# A nanobody against YoeB, change by change

The target is the mRNA interferase YoeB from the Microgenomates group, possibly one domain of it.

Target sequence: MIAKFSPQLQKELEKIYQKEKKLSDRIEKQIELFEENSKHPSLRTHKLSGNLKDMWSISVTSSMRMIYMKLDEDNALFVKIGTHDEVYEK

Starting nanobody, numbered sequentially like the target: QVQLVESGGGLVRTGGSLRLSCAASGSTIRNYRVKWYRQAPGLQREWIATILTDGSVSYASSVEGRFTGSRENEETVYLYLNNLEPEDTAVYYCEVYIIVVGRSYWGQGTQVTVSS

Predicted complex (target, then binder):
């Protein structure tokens, strides 16, 4: 799976890189793992429902997740990162 | 800013060996996938190996069995070049793509020259 990032998320990720080193390192590790095996158990991947149907979630930390959509069988577009409340409220 | 530096190139005879190094300044290389490329004069840059953060390595068929990628410490990634042939003569580069920055970083390269 190839991970792509929306422009807005990429800007947010760059801010994390500058201000939150541990979270930045964790994002790098989880995205590498996703690209190697998007079904790896540590990702805790699951499909969302309701207004977020056709979107998927992976774990970054115990409290933080990233949301993506499948563009096709080989490509995923990540669009959001946040806590459970921040991600699922939208 | 991340700066990559390759080292360990040189002149070696056919059948010889070299160890290339890739090091980063401004960040810890252990957190990133490292890719090795080479470019011979007049040819396009060729991917030769990818070293994942967990230390597993994939290779191009042209070098598999002769080259070995390794993470031996948190600051440096190595590429061992064995059984070198004149066709292996090239400038060797390492590349890191940092997802949270959205940018690739390249070193300036290290020359490997294999004489017959």
């Amino acid at each position: 799976m190839i991970a792509k990032f929306s422009p807005q998320l990429q800007k947010e990720l760059e801010k994390i890189y500058q201000k939150e080193k541990k979270l930045s390192d964790r994002i790098e590790k989880q995205i590498e793992l996703f690209e190697e095996n998007s079904k790896h158990p540590s990702l805790r991947t699951h499909k969302l429902s309701g207004n977020l149907k056709d979107m998927w979630s992976i774990s970054v930390t115990s409290s933080m997740r990233m949301i993506y959509m499948k563009l096709d069988e080989d490509n995923a577009l990540f669009v959001k990162i946040g806590t459970h409340d921040e991600v699922y409220e939208k | 800013q991340v700066q990559l530096v390759e080292s360990g190139g040189g002149l070696v005879r056919t059948g010889g060996s070299l160890r290339l190094s890739c090091a980063a300044s401004g960040s810890t290389i252990r957190n990133y996938r490292v890719k090795w490329y080479r470019q011979a004069p007049g040819l396009q840059r060729e991917w030769i190996a990818t070293i994942l953060t967990d230390g597993s390595v994939s290779y191009a068929s042209s070098v598999e069995g002769r080259f070995t990628g390794s993470r031996e410490n948190e600051e440096t990634v190595y590429l061992y070049l064995n059984n070198l042939e004149p066709e292996d003569t090239a400038v060797y580069y390492c590349e890191v793509y940092i997802i949270v920055v959205g940018r690739s970083y390249w070193g300036q390269g290290t020359q490997v020259t294999v004489s017959s």

Every structure here is computed, as is every verdict on whether a change helps binding, hurts it or leaves it alone; nothing was measured.

## CDR1 and CDR2

What happens when the binder's Tyr32, in CDR1, changes to Leu? Predicted affinity falls. The tyrosine rests against the target's Glu28, while the leucine variant cannot be placed on the target reliably. A nonpolar branch seems a poor substitute for the broad ring and its hydroxyl.

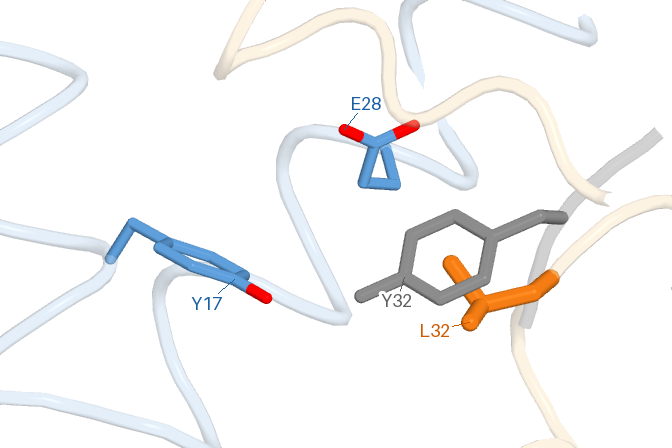
Tyr32 to Leu, with the old side chain in gray, the new one in orange and the target's Tyr17 and Glu28 in blue. These views use one predicted model apiece and draw its polar contacts as dashes; a bond that most other predictions lack is treated as absent in the text.

How does the binder fare with Arg33 to Thr? It is less likely to bind, by the model. Arginine lies against the target's Glu32 and forms a salt bridge with Glu35. Short, neutral threonine cannot supply that charge pairing, which may be why no dependable complex emerges.

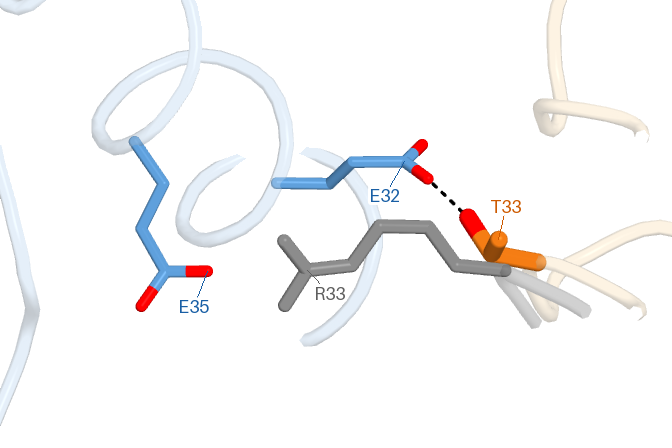
Arg33 to Thr, beside the target's Glu32 and Glu35.

What about Tyr32 to Gln? This variant is expected to be a weaker binder, and its position on the target is uncertain. Glutamine can form hydrogen bonds but has no flat ring to lay against the target's Glu28, so polarity alone appears insufficient.

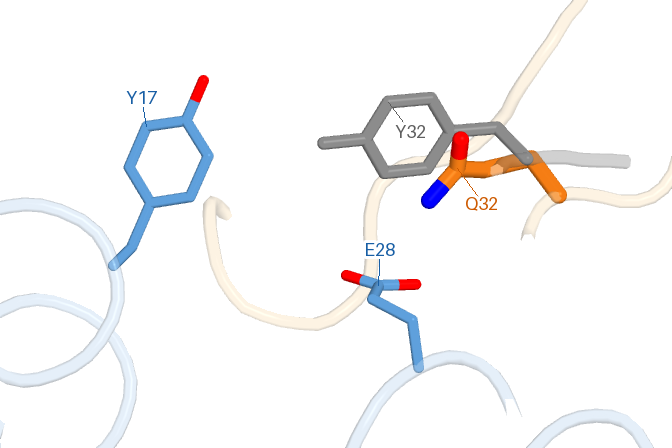
Tyr32 to Gln, with the target's Tyr17 and Glu28.

In CDR2, what does Leu52 to Phe do? The change is predicted to be harmful. Leucine sits against the target's Glu32 and Glu36, and a larger, stiffer ring may fit poorly there. Without a trustworthy model of the new complex, that remains a guess.

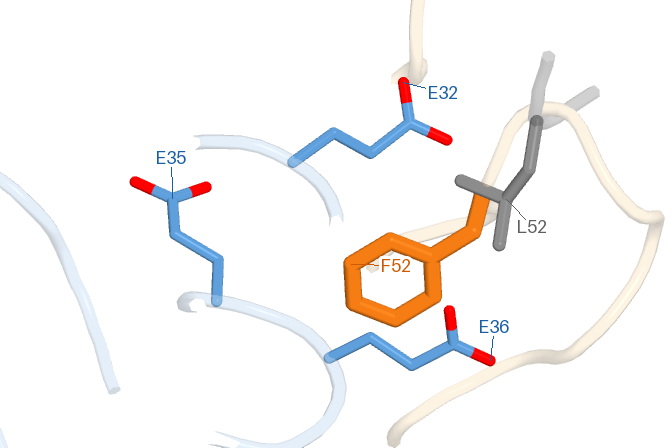
Leu52 to Phe, near the target's Glu32, Glu35 and Glu36.

And next door, Thr53 to Asp? Predicted affinity drops. Threonine nestles against the target's Glu32, hydrogen bonding to it through both side chain and backbone. Aspartate yields no settled arrangement, plausibly because it replaces a hydrogen bond donor with a negative charge beside a glutamate.

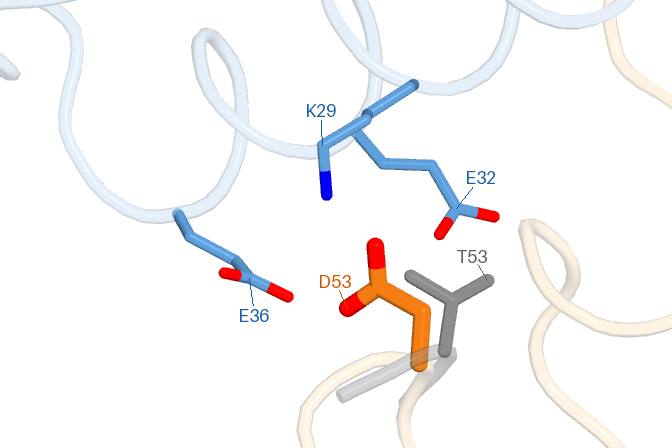
Thr53 to Asp, with the target's Lys29, Glu32 and Glu36.

## The CDR3 loop

What follows from changing the binder's Ile98 to Tyr? The model makes binding less likely. Isoleucine only grazes the target's Tyr17 and Glu28, yet the variant has no convincing docked position. Such faint contacts do not explain the result.

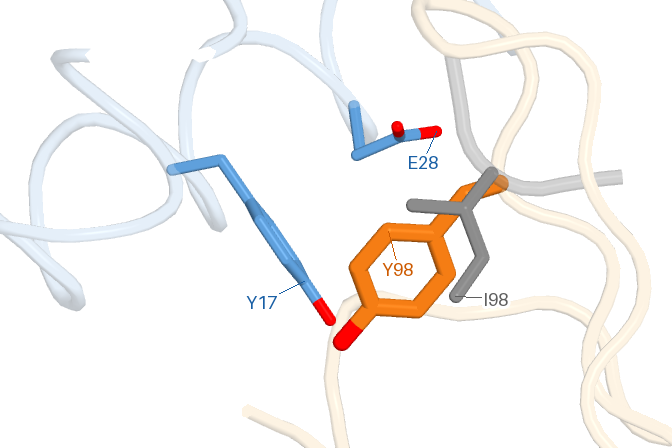
Ile98 to Tyr, alongside the target's Tyr17 and Glu28.

How does Val100 to Phe turn out? A weaker binder is expected, and its placement is unresolved. Valine is enclosed by the target's Leu13, Tyr17, Ile27 and Glu28, with backbone hydrogen bonds to Gln10, Glu14 and Glu28. Such a snug site probably lacks room for a ring.

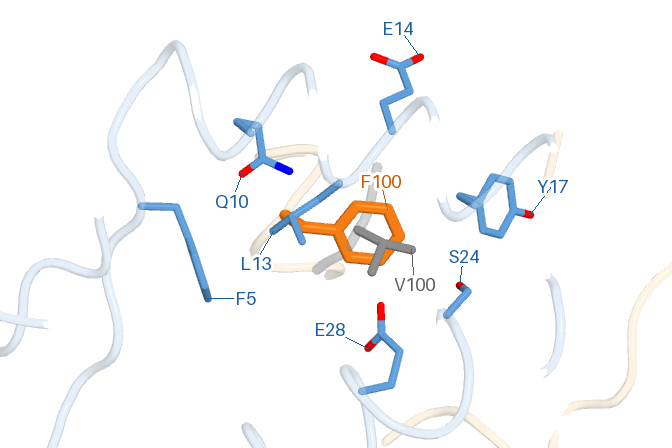
Val100 to Phe, laid onto the earlier design's pose among target residues including Gln10, Leu13, Glu14, Tyr17 and Glu28.

Between those two positions, what does Ile99 to Phe bring? Predicted affinity rises, and this design becomes the running best. Like isoleucine, phenylalanine contacts the target's Phe5, Glu28 and Ile31 and makes backbone hydrogen bonds to Gln10 and Glu28. It also reaches Glu32 and Glu35, suggesting that the ring fills this partly hydrophobic site more completely. Elsewhere, the binder's Asn31 loses its hold on the target's Asp25, and the binder's Leu52 slips off the target's Glu32.

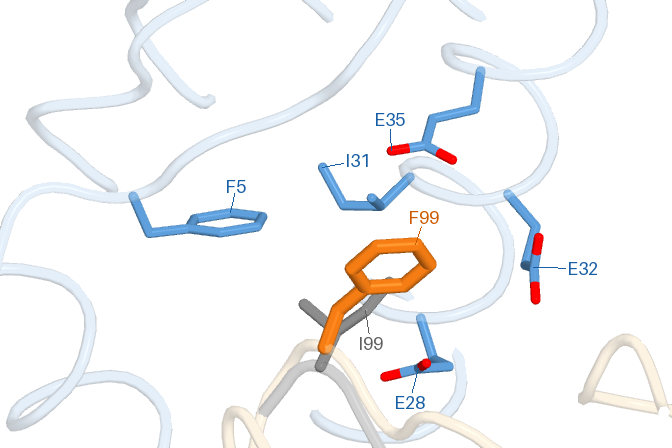
Ile99 to Phe, with the target's Phe5, Glu28, Ile31, Glu32 and Glu35.

## The CDR1 loop

With Phe99 carried forward, what does the binder's Asn31 to Ser do? The change is predicted to be helpful and joins the running best. Asparagine by now only brushes the target's Asp25, Glu28 and Glu32, whereas serine hydrogen bonds to Asp25. The binder's Leu52 and Thr53 also gain contact and hydrogen bonds, respectively, with the target's Glu32, although its Arg33 gives up a salt bridge to that residue. The smaller side chain may let both loops seat better.

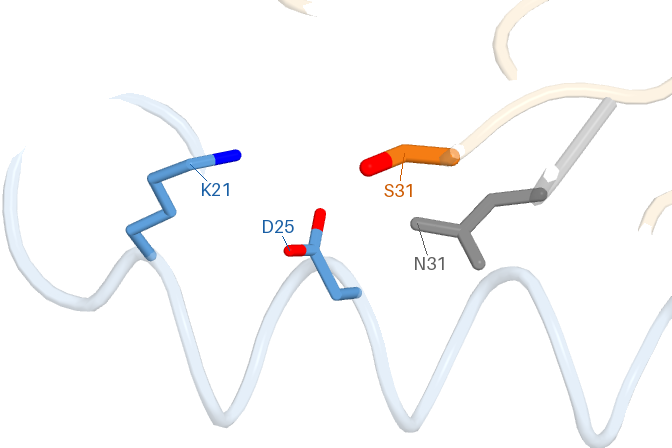
Asn31 to Ser, near the target's Lys21 and Asp25.

How does Tyr32 to Thr fare in this step? Predicted affinity falls sharply. Threonine merely skims the target's Glu28 and Glu32. The binder's Ser31 trades its bond to the target's Asp25 for contact with Lys29. The binder's Arg33 moves in on the target's Glu32, while its Leu52 and the backbone of its Thr53 let go. Together with leucine and glutamine, this suggests that the tyrosine ring helps position the surrounding loops.

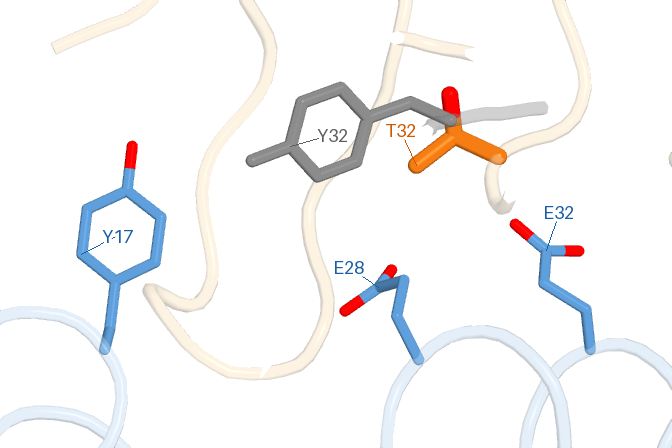
Tyr32 to Thr, with the target's Tyr17, Glu28 and Glu32.

## CDR3 and its flanks

What comes of changing the binder's Phe99 to Lys? The design is far less likely to bind, by the model, and has no reliable fit. Lysine might pair with nearby glutamates, but it would bring a charge to where the ring meets the target's Phe5 and Ile31. Hydrophobic bulk seems to matter more here.

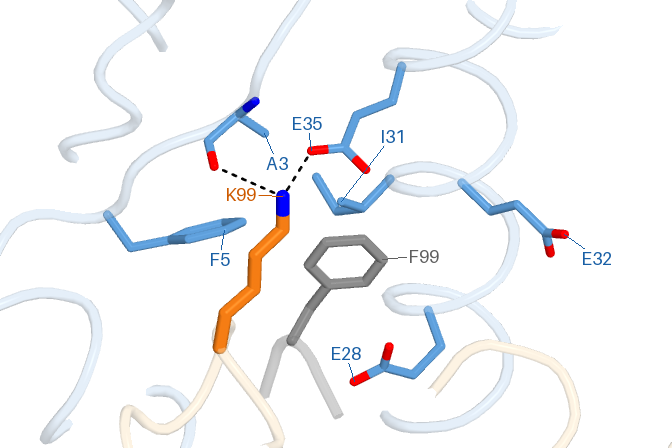
Phe99 to Lys, among target residues including Phe5, Glu28, Ile31 and Glu35.

What about the binder's Tyr97 to Arg? It is expected to be a much weaker binder. Tyrosine has only a glancing contact with the target's Glu28; arginine adds an equally faint one with Glu35, but no salt bridge. The binder's Ser31 loses its bond to the target's Asp25, and its Leu52 and Thr53 backbone release the target's Glu32. Tyr97 may therefore support the loops indirectly.

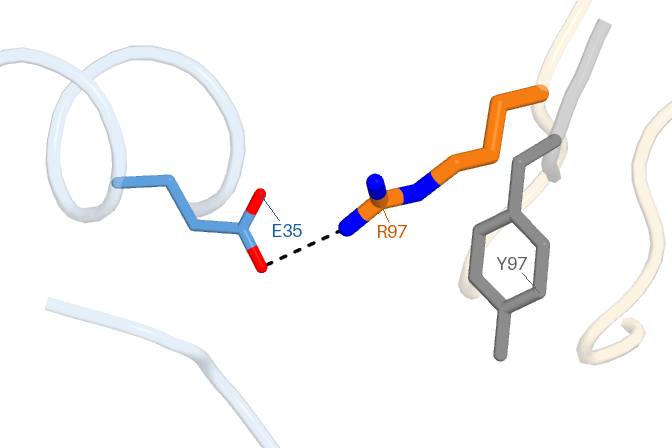
Tyr97 to Arg, with the target's Glu35.

What does the binder's Gly102 to Thr do? This is predicted to be very harmful, and the complex cannot be modelled with confidence. The glycine's slight contact with the target's Gln10 hardly accounts for that. Perhaps CDR3 needs a backbone turn that glycine permits and a branched residue resists.

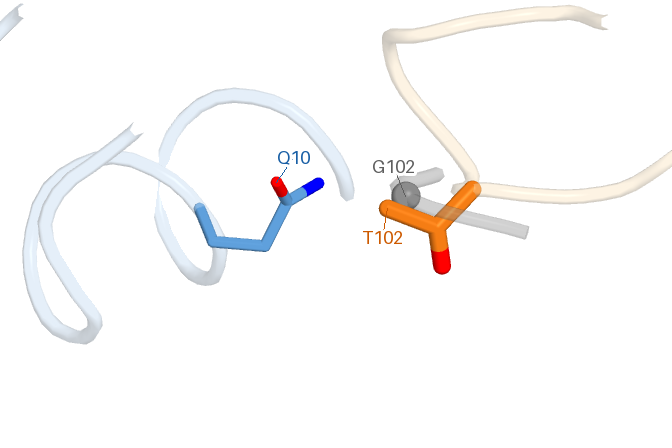
Gly102 to Thr, beside the target's Gln10.

And Val100 to Gln? Predicted affinity drops steeply, with no clear binding arrangement. Glutamine would put a longer, polar side chain where valine nestles among the target's Leu13, Tyr17 and Ile27. Taken with the phenylalanine result, this points to a site suited to something both small and nonpolar.

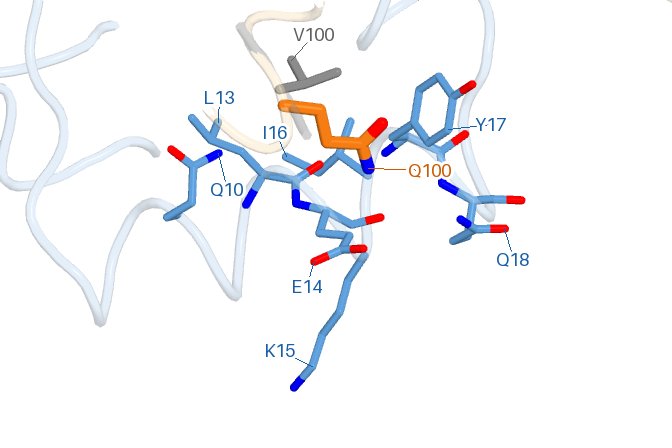
Val100 to Gln, laid onto the earlier design's pose beside target residues including Gln10, Leu13, Glu14 and Tyr17.

## The loops on either side of CDR3

In CDR2, how does Thr53 to Arg turn out? A weaker binder is expected. Arginine keeps the backbone hydrogen bond to the target's Glu32 and lies against Lys29 and Glu32, but loses threonine's side chain hydrogen bond and forms no salt bridge. The binder's Ser31 and Tyr32 also part from the target's Asp25 and Glu28. Since aspartate fares poorly too, a compact, neutral hydroxyl seems preferable to either charge.

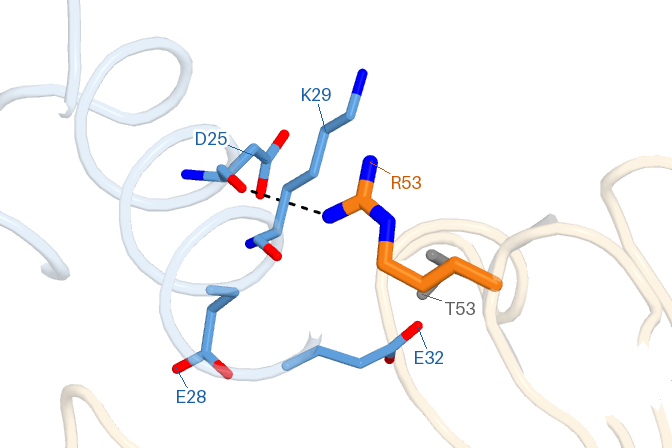
Thr53 to Arg, with the target's Asp25, Glu28, Lys29 and Glu32.

In CDR1, what does the binder's Ser27 to Asp do? Predicted affinity rises sharply, making this the running best. Serine has no lasting contact with the target, whereas aspartate forms a salt bridge with the target's Lys21 and a hydrogen bond with Tyr17. The binder's Tyr32 gains a hydrogen bond to that lysine too. The negative charge apparently suits this spot, where both partners can donate hydrogen bonds.

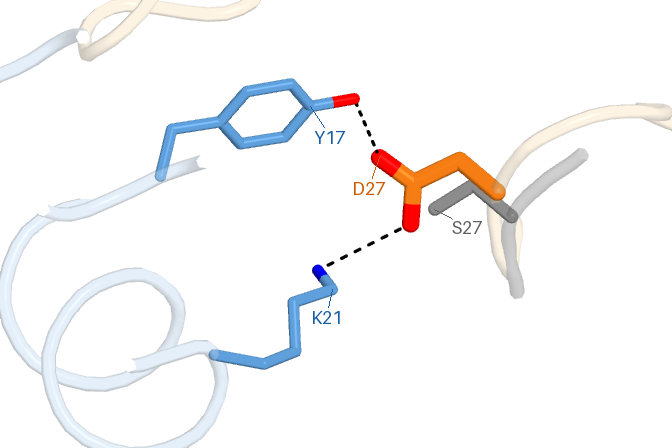
Ser27 to Asp, with the target's Tyr17 and Lys21.

## The interface as a whole

The best design overall combines Ile99 to Phe, Asn31 to Ser and Ser27 to Asp. It is expected to be a much stronger binder than the starting nanobody, and its interface is modelled with confidence.

Final sequence: QVQLVESGGGLVRTGGSLRLSCAASGDTIRSYRVKWYRQAPGLQREWIATILTDGSVSYASSVEGRFTGSRENEETVYLYLNNLEPEDTAVYYCEVYIFVVGRSYWGQGTQVTVSS

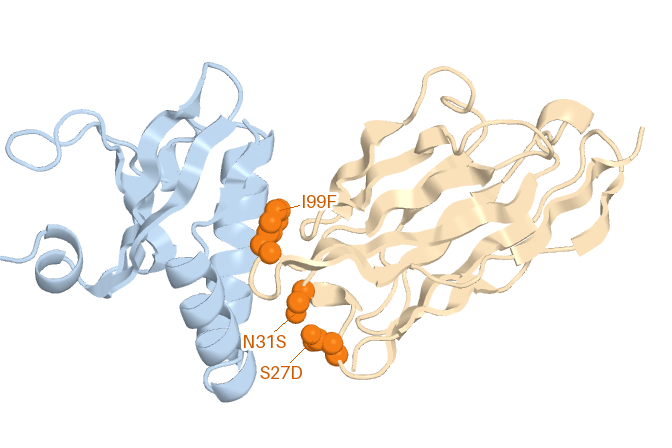
The final complex, with the target in pale blue, the binder in pale orange and the side chains that differ from the start as orange spheres.

The predictions favor a hydrophobic CDR3 anchor held by backbone hydrogen bonds. Binder position 99 suits an aromatic ring against the target's Phe5 and Ile31, while position 100 suits a small, nonpolar residue among the target's Leu13, Tyr17 and Ile27. The binder's Val101 adds contact with that tyrosine.

Around this anchor, they favor closely matched partners. In CDR1, these are an acid at 27 for the target's Lys21 and Tyr17, a small hydroxyl at 31 for Asp25, tyrosine at 32 for Glu28 and Lys21, and arginine at 33 for Glu35 and Glu36. In CDR2, leucine at 52 and threonine at 53 hold the target's Glu32.

The predictions argue against extra bulk at binder positions 52 and 100, a polar side chain at 100, and removing the ring at 32 or the charge at 33. Tyr97, Ile98 and Gly102 of the binder appear best kept despite their slight contacts. Although this face of the target is rich in glutamate, positive charge at binder positions 53, 97 or 99 lowers predicted affinity, so a new charge seems useful only where it meets a well-placed partner.